Interviewer: What chemical problem does this site pose?

Designer: The target, a YolD-like family protein from Actinomycetota, offers a mostly helical surface where hydrophobic side chains lie among many charged ones. A binder must cover the former while accommodating the latter. Every structure and outcome here is a prediction, and none rests on a binding measurement.

Interviewer: The target sequence is MKSNQPEHPDLAQFERLARRRFDEAAEYEQEAAMLQVQRMSTLRDRLLDADDADLAVRIWVRGGHLCEGVPSTVGRDHVELRDTRRLIVPFSSIEMVEVI

The starting minibinder, our first incumbent, is SEEELEPLLAIVIVAISQFKKKGVKSPEFDEYLLKMYKLKEEYKEKKKKGEDSKEAEEKLIKVAREFLRWYIKYGHPSRFLKRIILRQLNQ

Structure prediction before any mutation:
């Protein structure tokens, strides 16, 4: 008993290819969306994101010093890094941040 | 306006991605996804044809804002995303 739907081998393969291309486009859309949200954010927002994700950061401060650790507190004008020590880094001293 | 829609949809997409990673089943989440998807497709089709898309745009903005309010209350956004959402919603 045949259904009303066309059953053609090329159609089934086309559907699988189309679905894969849709999934790939969806992944690209998510990346672009995150980039746009990041462009809407401040340095403080980005450090909060790293804190929530339990990600380590590298922070280069004025004078060429490097601080590294996982954010533990993101204050109004500073970030604290959890390491073997508690480092307090004023935002005004930050020259570059890398999220690991 | 389109100036409001673009950033709003970006936040929505990120929120959806983060919520899906939690693996939580939520009929309300699924209902919002379907509603926004239909409105986004309607908006995109009207823009593609050069037709007036203002009503579709306004509906999509309204539902996207409703979703983000729901997400703040029940979706457990990260502190980062919560701040971005609240800033966009002007709360």
């Amino acid at each position: 008993m045949k259904s009303n739907q066309p059953e053609h081998p090329d159609l089934a393969q086309f559907e699988r290819l189309a679905r894969r291309r849709f999934d790939e486009a969806a992944e690209y859309e998510q990346e672009a969306a995150m980039l746009q949200v990041q462009r809407m954010s401040t340095l403080r927002d980005r450090l909060l994101d790293a804190d929530d994700a339990d990600l380590a950061v590298r922070i280069w401060v004025r004078g060429g010093h490097l601080c590294e650790g996982v954010p533990s507190t993101v204050g109004r004008d500073h970030v604290e890094l959890r390491d073997t020590r508690r480092l307090i880094v004023p935002f005004s001293s930050i020259e570059m941040v890398e999220v690991i | 306006s389109e100036e409001e829609l673009e950033p709003l949809l970006a936040i929505v997409i990120v929120a959806i991605s983060q919520f899906k990673k939690k693996g939580v089943k939520s009929p309300e989440f699924d209902e919002y996804l379907l509603k926004m998807y239909k409105l986004k497709e309607e908006y995109k089709e009207k823009k593609k044809k050069g037709e007036d898309s203002k009503e579709a745009e306004e509906k999509l903005i309204k539902v996207a804002r409703e979703f983000l309010r729901w997400y703040i209350k029940y979706g457990h956004p990260s502190r980062f995303l919560k701040r971005i959402i609240l800033r966009q919603l002007n709360q």

Each step mutates the incumbent, the best binder so far. What about Ala10Leu+Val14Ile?

Designer: Binder Ala10 lies against target Ala33 and Gln36, and Val14 against Ala33, Met34 and Val37. Mutated residues are always the binder's, and their partners the target's. The predicted loss is large, with no reliable pose. Probably the helices meet too closely for extra bulk.

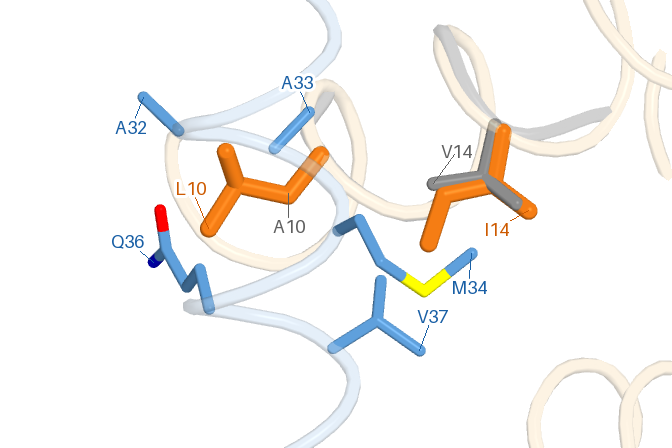
Ala10Leu+Val14Ile near target Ala33, Met34, Gln36 and Val37, with old side chains gray, new ones orange and target residues blue. Only one of the repeated predictions is pictured each time, with dashes for its possible hydrogen bonds; the text follows the consensus of the predictions, so the two can differ.

Interviewer: And Pro7Arg+Ser78Ala?

Designer: Pro7 rests on Met40, while Ser78 has no lasting partner. Predicted affinity holds level, so the incumbent stays. Arg7 still meets Met40, which may explain the tolerance.

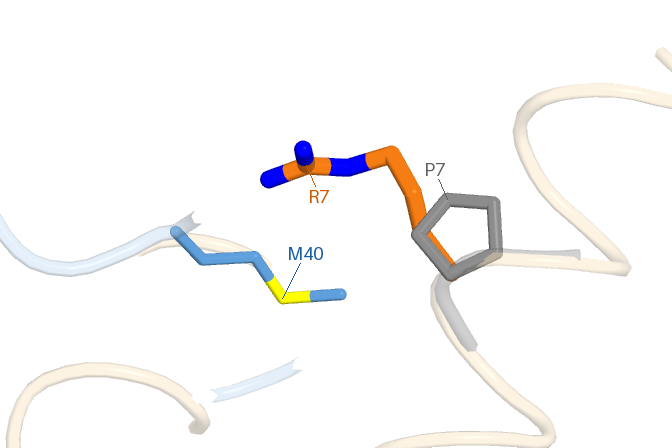
Pro7Arg beside target Met40.

Interviewer: What does Ile13Asn+Arg79Lys do?

Designer: Ile13 covers Glu29, Gln30 and Ala33, and Arg79 forms a salt bridge with Asp52. The variant is less likely to bind, by the model. Asn13 hydrogen-bonds to Glu29, and Lys79 touches Asp52 without the bridge. Lost hydrophobic cover is a plausible cause.

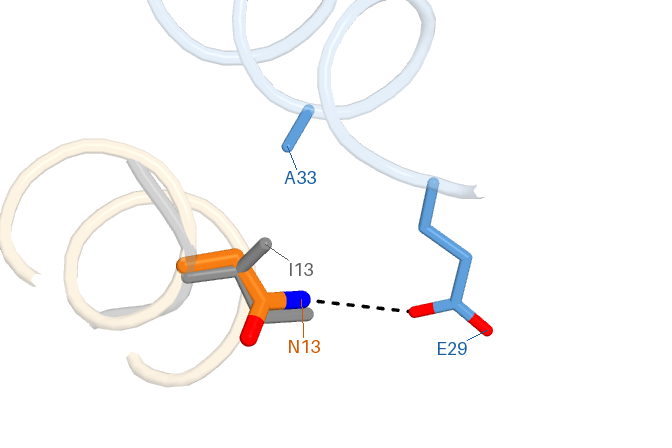
Ile13Asn with target Glu29 and Ala33.

Interviewer: How about Glu6His+Phe80Ile?

Designer: Glu6 touches Gln36, and Phe80 spans Val37, Ser41, Asp45 and Asp49. Predicted binding is about unchanged, and neither mutation is kept. His6 only grazes Gln36 and Ile80 retains just Asp49, though a new salt bridge from binder Glu4 to target Arg39 may compensate.

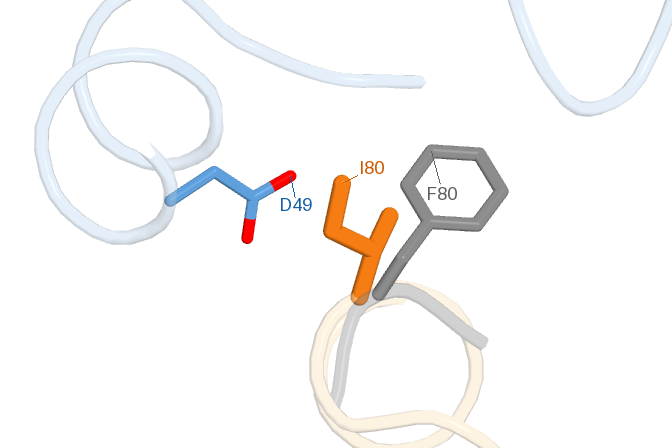
Phe80Ile beside target Asp49.

Interviewer: And Arg79Gly+Phe80Leu?

Designer: These replace the bridge to Asp52 and the ring spanning Val37 to Asp49. There is no real predicted gain or loss, so the incumbent stands. Gly79 loses contact, Leu80 meets Asp45, and binder Arg83 pairs with Asp49. Arg79's bridge seems dispensable.

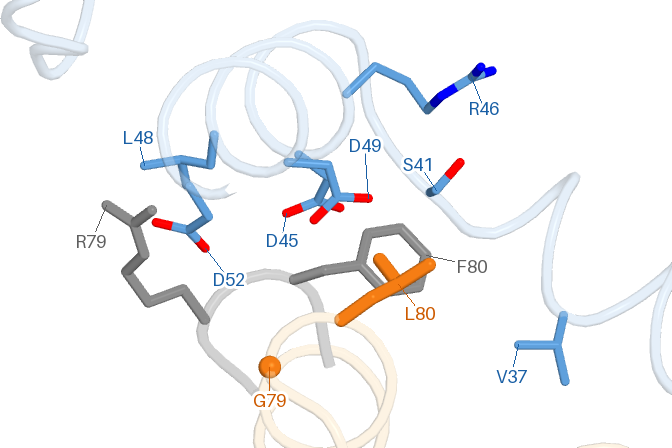
Arg79Gly+Phe80Leu near target Val37, Asp45, Asp49 and Asp52.

Interviewer: What happens with Lys40Ile+Phe80Asn?

Designer: Lys40 pairs with Glu29, and Phe80 covers Val37 and its polar neighbors. Predicted affinity falls. Ile40 has no steady partner, and Asn80 just hydrogen-bonds to Ser41. Either the missing charge or the missing hydrophobic surface could be responsible.

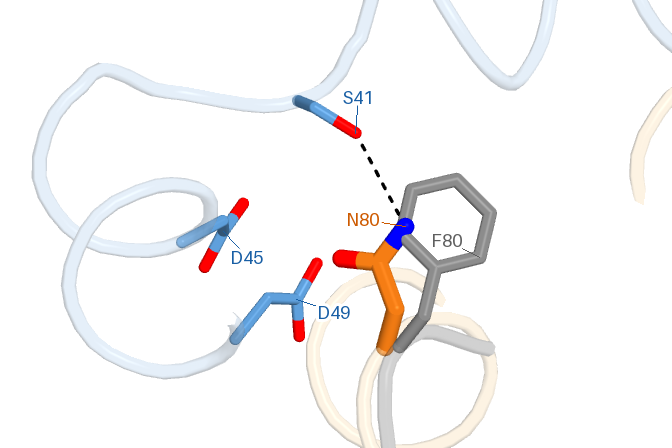
Phe80Asn with target Ser41, Asp45 and Asp49.

Interviewer: And Lys40Arg+Arg79Asn?

Designer: The old residues form salt bridges with Glu29 and Asp52, respectively. This is predicted to improve binding and becomes the incumbent. Arg40 keeps the Glu29 bridge, Asn79 hydrogen-bonds to Asp52, and binder Arg83 gains Asp49. Both acids thus retain polar partners, but the credit cannot be divided.

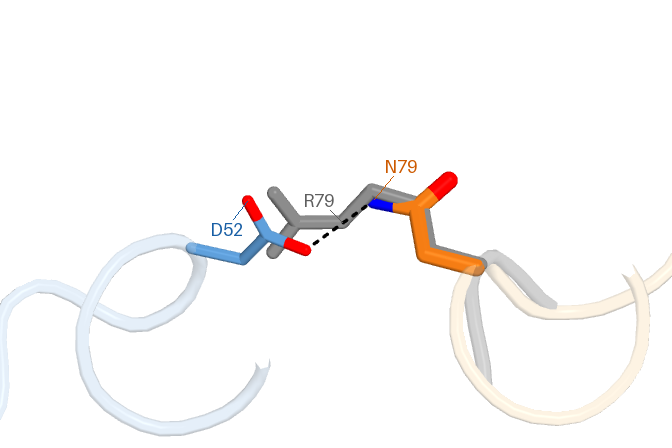
Arg79Asn beside target Asp52.

Interviewer: What about Leu33Ala+Phe80Tyr?

Designer: Leu33 touches Phe22, while Phe80 now contacts Val37, Ser41 and Asp49. The result is a predicted loss. Ala33 still meets Phe22, Tyr80 trades Val37 for Asp45 and Arg46, and binder Arg83 loses Asp49. Alanine may cover the target's aromatic ring too thinly.

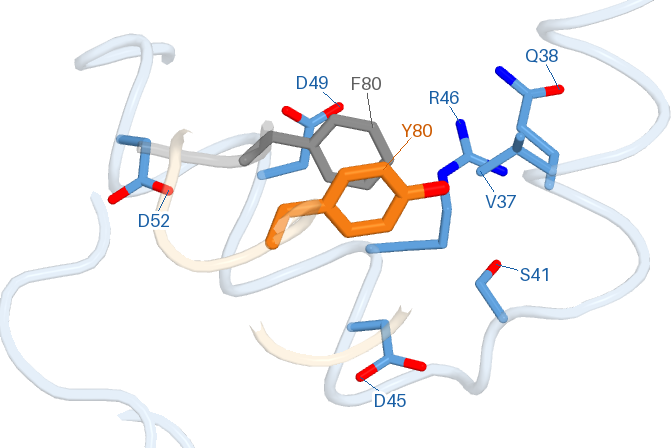
Phe80Tyr among target Val37, Ser41, Asp45, Arg46 and Asp49.

Interviewer: How does Ser17Leu+Arg83Met fare?

Designer: Ser17 hydrogen-bonds to Gln30. Arg83 touches Leu48 and bridges Asp45, Asp49 and Asp52. Predicted affinity rises, and both mutations carry forward. The pose shifts: Leu17 lies against Gln30, Met83 only brushes Arg44, Asp45 and Leu48, and binder residues 79 and 80 gain backbone hydrogen bonds with Asp52. The new seating may outweigh the lost bridges, whose exposure to water would limit their value.

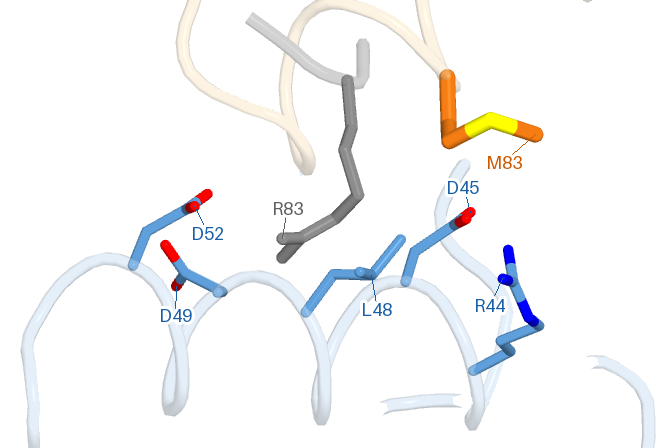
Arg83Met near target Arg44, Asp45, Leu48, Asp49 and Asp52.

Interviewer: And Ala10Glu+Asp30Val?

Designer: Ala10 sits against Ala33 and Gln36, whereas Asp30 has no stable contact. The variant is far less likely to bind, by the model, and finds no dependable pose. As with leucine earlier, position 10 may lack room, though neither mutation there comes alone.

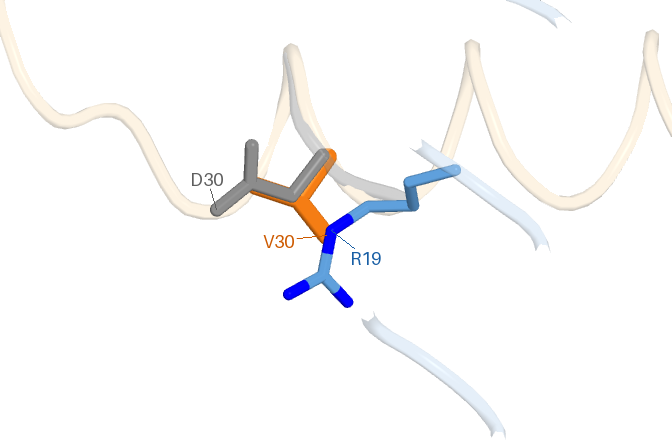
Asp30Val near target Arg19.

Interviewer: What of Leu33Ala+Tyr37Phe+Asn79Glu+Phe80Trp?

Designer: Leu33 currently lacks a steady partner, Tyr37 touches Arg21, Asn79 meets Leu48 and Asp52, and Phe80 stretches from Val37 to Asp52. The set is predicted to impair binding. Ala33 and Phe37 reach Phe22, and Trp80 reaches Met34, but binder Ile84 leaves Met40 and Ser41. Glu79 keeps only a backbone bond with Asp52, and their like charges may repel.

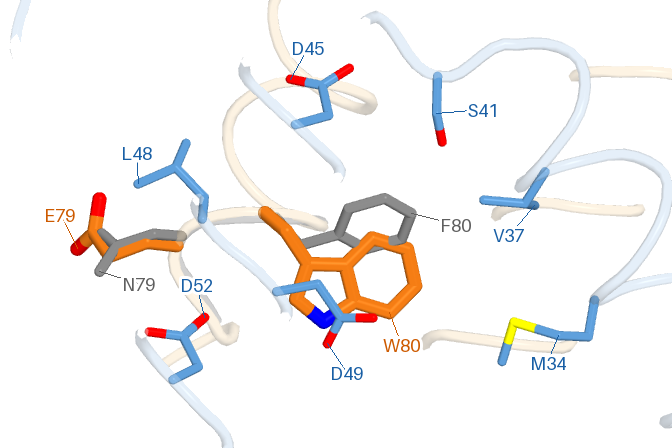
Asn79Glu+Phe80Trp near target Met34, Val37, Leu48, Asp49 and Asp52.

Interviewer: And Met36Val+Phe80Tyr?

Designer: Met36 makes no consistent contact, and Phe80 meets Val37, Ser41, Asp45, Asp49 and Asp52. Predicted affinity hardly moves, leaving the incumbent in place. Val36 stays unengaged and Tyr80 keeps the same partners, so the hydroxyl appears tolerated.

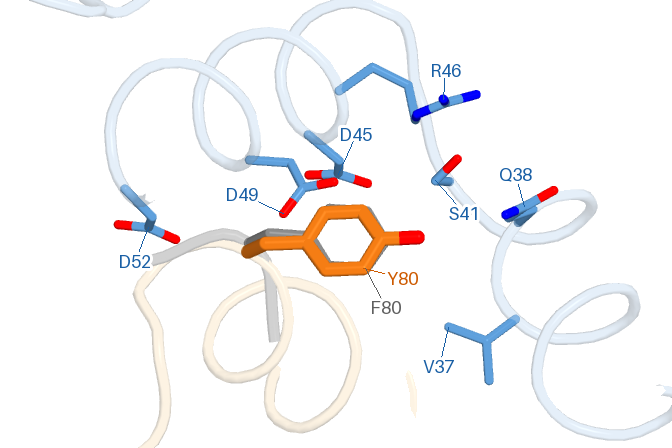
Phe80Tyr with target Val37, Ser41, Asp45, Asp49 and Asp52.

Interviewer: What about Tyr74Lys+Phe80Tyr?

Designer: Tyr74 has no regular partner, and Phe80 has those just named. The variant is about as likely to bind, by the model, and is not kept. Lys74 finds no partner either, and Tyr80 again mimics phenylalanine. That suggests Tyr74 is not what holds the target.

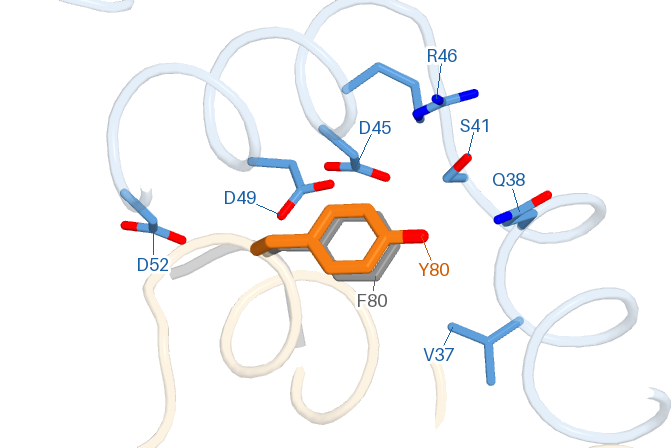
Phe80Tyr near target Val37, Ser41, Asp45 and Asp49.

Interviewer: And Leu17Trp+Ile84Lys?

Designer: Leu17 lies on Gln30, and Ile84 covers Val37, Met40 and Ser41. Predicted affinity falls sharply. Trp17 adds Glu27 and a hydrogen bond to Gln30. Lys84 bridges Asp45 and hydrogen-bonds to Ser41 and nearby backbone, while binder Ile11 and Val14 lose Met40 and Val37, respectively. The polar gains probably cannot repay the disturbed hydrophobic packing.

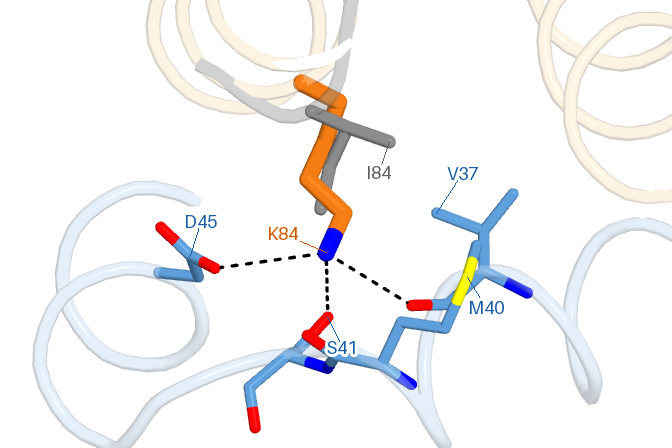
Ile84Lys among target Val37, Met40, Ser41 and Asp45.

Interviewer: How about Pro7Asn+Arg87Lys?

Designer: Pro7 contacts Met40, and Arg87 pairs with Asp45. This brings a predicted loss. Asn7 keeps Met40 and adds a hydrogen bond to Gln36, and Lys87 keeps the bridge, so the contacts do not explain it.

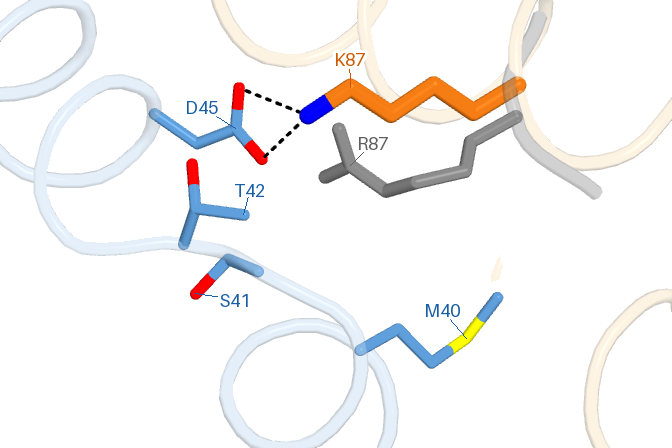
Arg87Lys near target Met40, Ser41, Thr42 and Asp45.

Interviewer: And Ile16Val+Leu34Glu+Phe80Tyr+Met83Val?

Designer: Ile16 touches Phe22, Leu34 has no steady partner, Phe80 spans Val37 to Asp52, and Met83 skims Arg44, Asp45 and Leu48. A predicted gain makes this the incumbent. Val16 keeps Phe22, and Glu34 bridges Arg19 despite nearby Glu15. Tyr80 hydrogen-bonds to Ser41, and both it and Val83 contact Leu48. The bridge and the cover for Leu48 may help; tyrosine brings no predicted gain in earlier combinations.

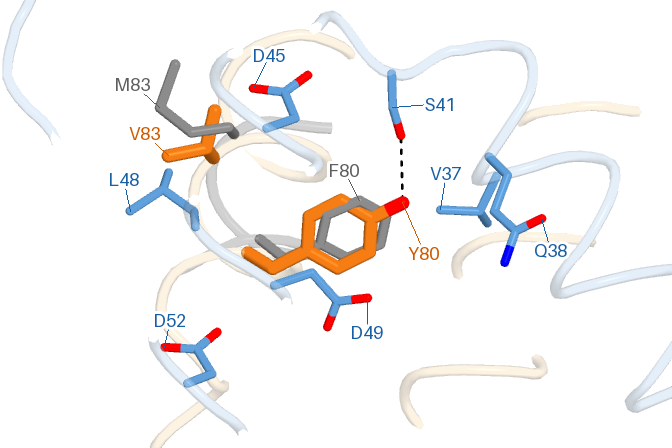
Phe80Tyr+Met83Val near target Val37, Ser41, Leu48 and Asp52.

Interviewer: What does Leu33Ala+Met36Val+Val83Arg+Ile84Val do?

Designer: Leu33 now touches Arg19 and Phe22, Met36 touches Phe22, Val83 meets Leu48, and Ile84 meets Val37, Ser41 and Asp45. The set is predicted to impair binding greatly. Ala33 and Val36 lose contact, Arg83 bridges Asp45 and Asp49, and Val84 meets Val37 and Met40. Binder Tyr80 loses its Ser41 hydrogen bond. Uncovering Phe22 likely costs more than the bridges return.

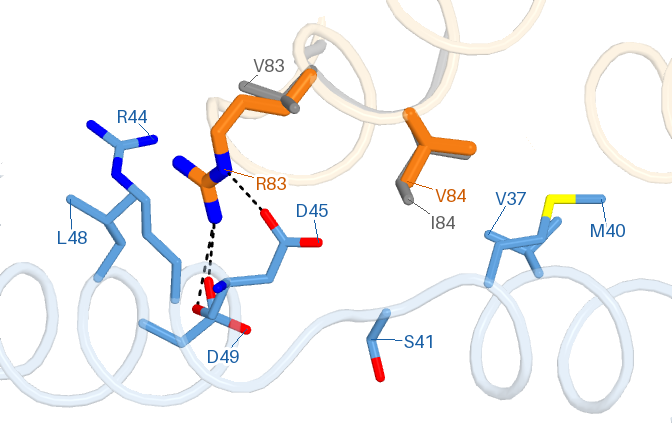
Val83Arg+Ile84Val near target Val37, Met40, Asp45, Leu48 and Asp49.

Interviewer: Which design is best overall?

Designer: The incumbent, which is far more likely to bind than the start, by the model, and has a confidently predicted interface. It carries Ile16Val+Ser17Leu+Leu34Glu+Lys40Arg+Arg79Asn+Phe80Tyr+Arg83Val.

Its sequence is SEEELEPLLAIVIVAVLQFKKKGVKSPEFDEYLEKMYKLREEYKEKKKKGEDSKEAEEKLIKVAREFLRWYIKYGHPSNYLKVIILRQLNQ

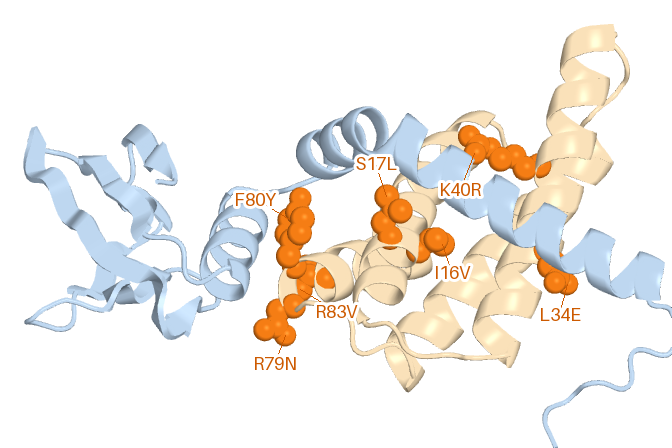
The final complex, target pale blue and binder pale orange, with side chains that differ from the start as orange spheres.

Interviewer: What does this target want from a binder?

Designer: With the caution that mutations come in groups, the predictions favor a close hydrophobic fit. On the binder's first helix, that means small Ala10 beside Ile13 and Val14 over target Ala33, Ile11 on Met40, and Leu17 on Gln30. Binder Val16, Leu33, Met36 and Tyr37 surround target Phe22. On the fourth helix, Ile84 covers target Val37 and Val83 covers Leu48, while position 80 accepts several hydrophobic side chains, tyrosine among them.

Favored polar pairs, binder first, are Glu34 with Arg19, Arg40 with Glu29, Asn79 with Asp52, and Arg87 with Asp45. The predictions argue against enlarging position 10, shrinking Leu33, making Ile13 polar, replacing Ile84 with lysine or valine, and giving up packing for extra salt bridges.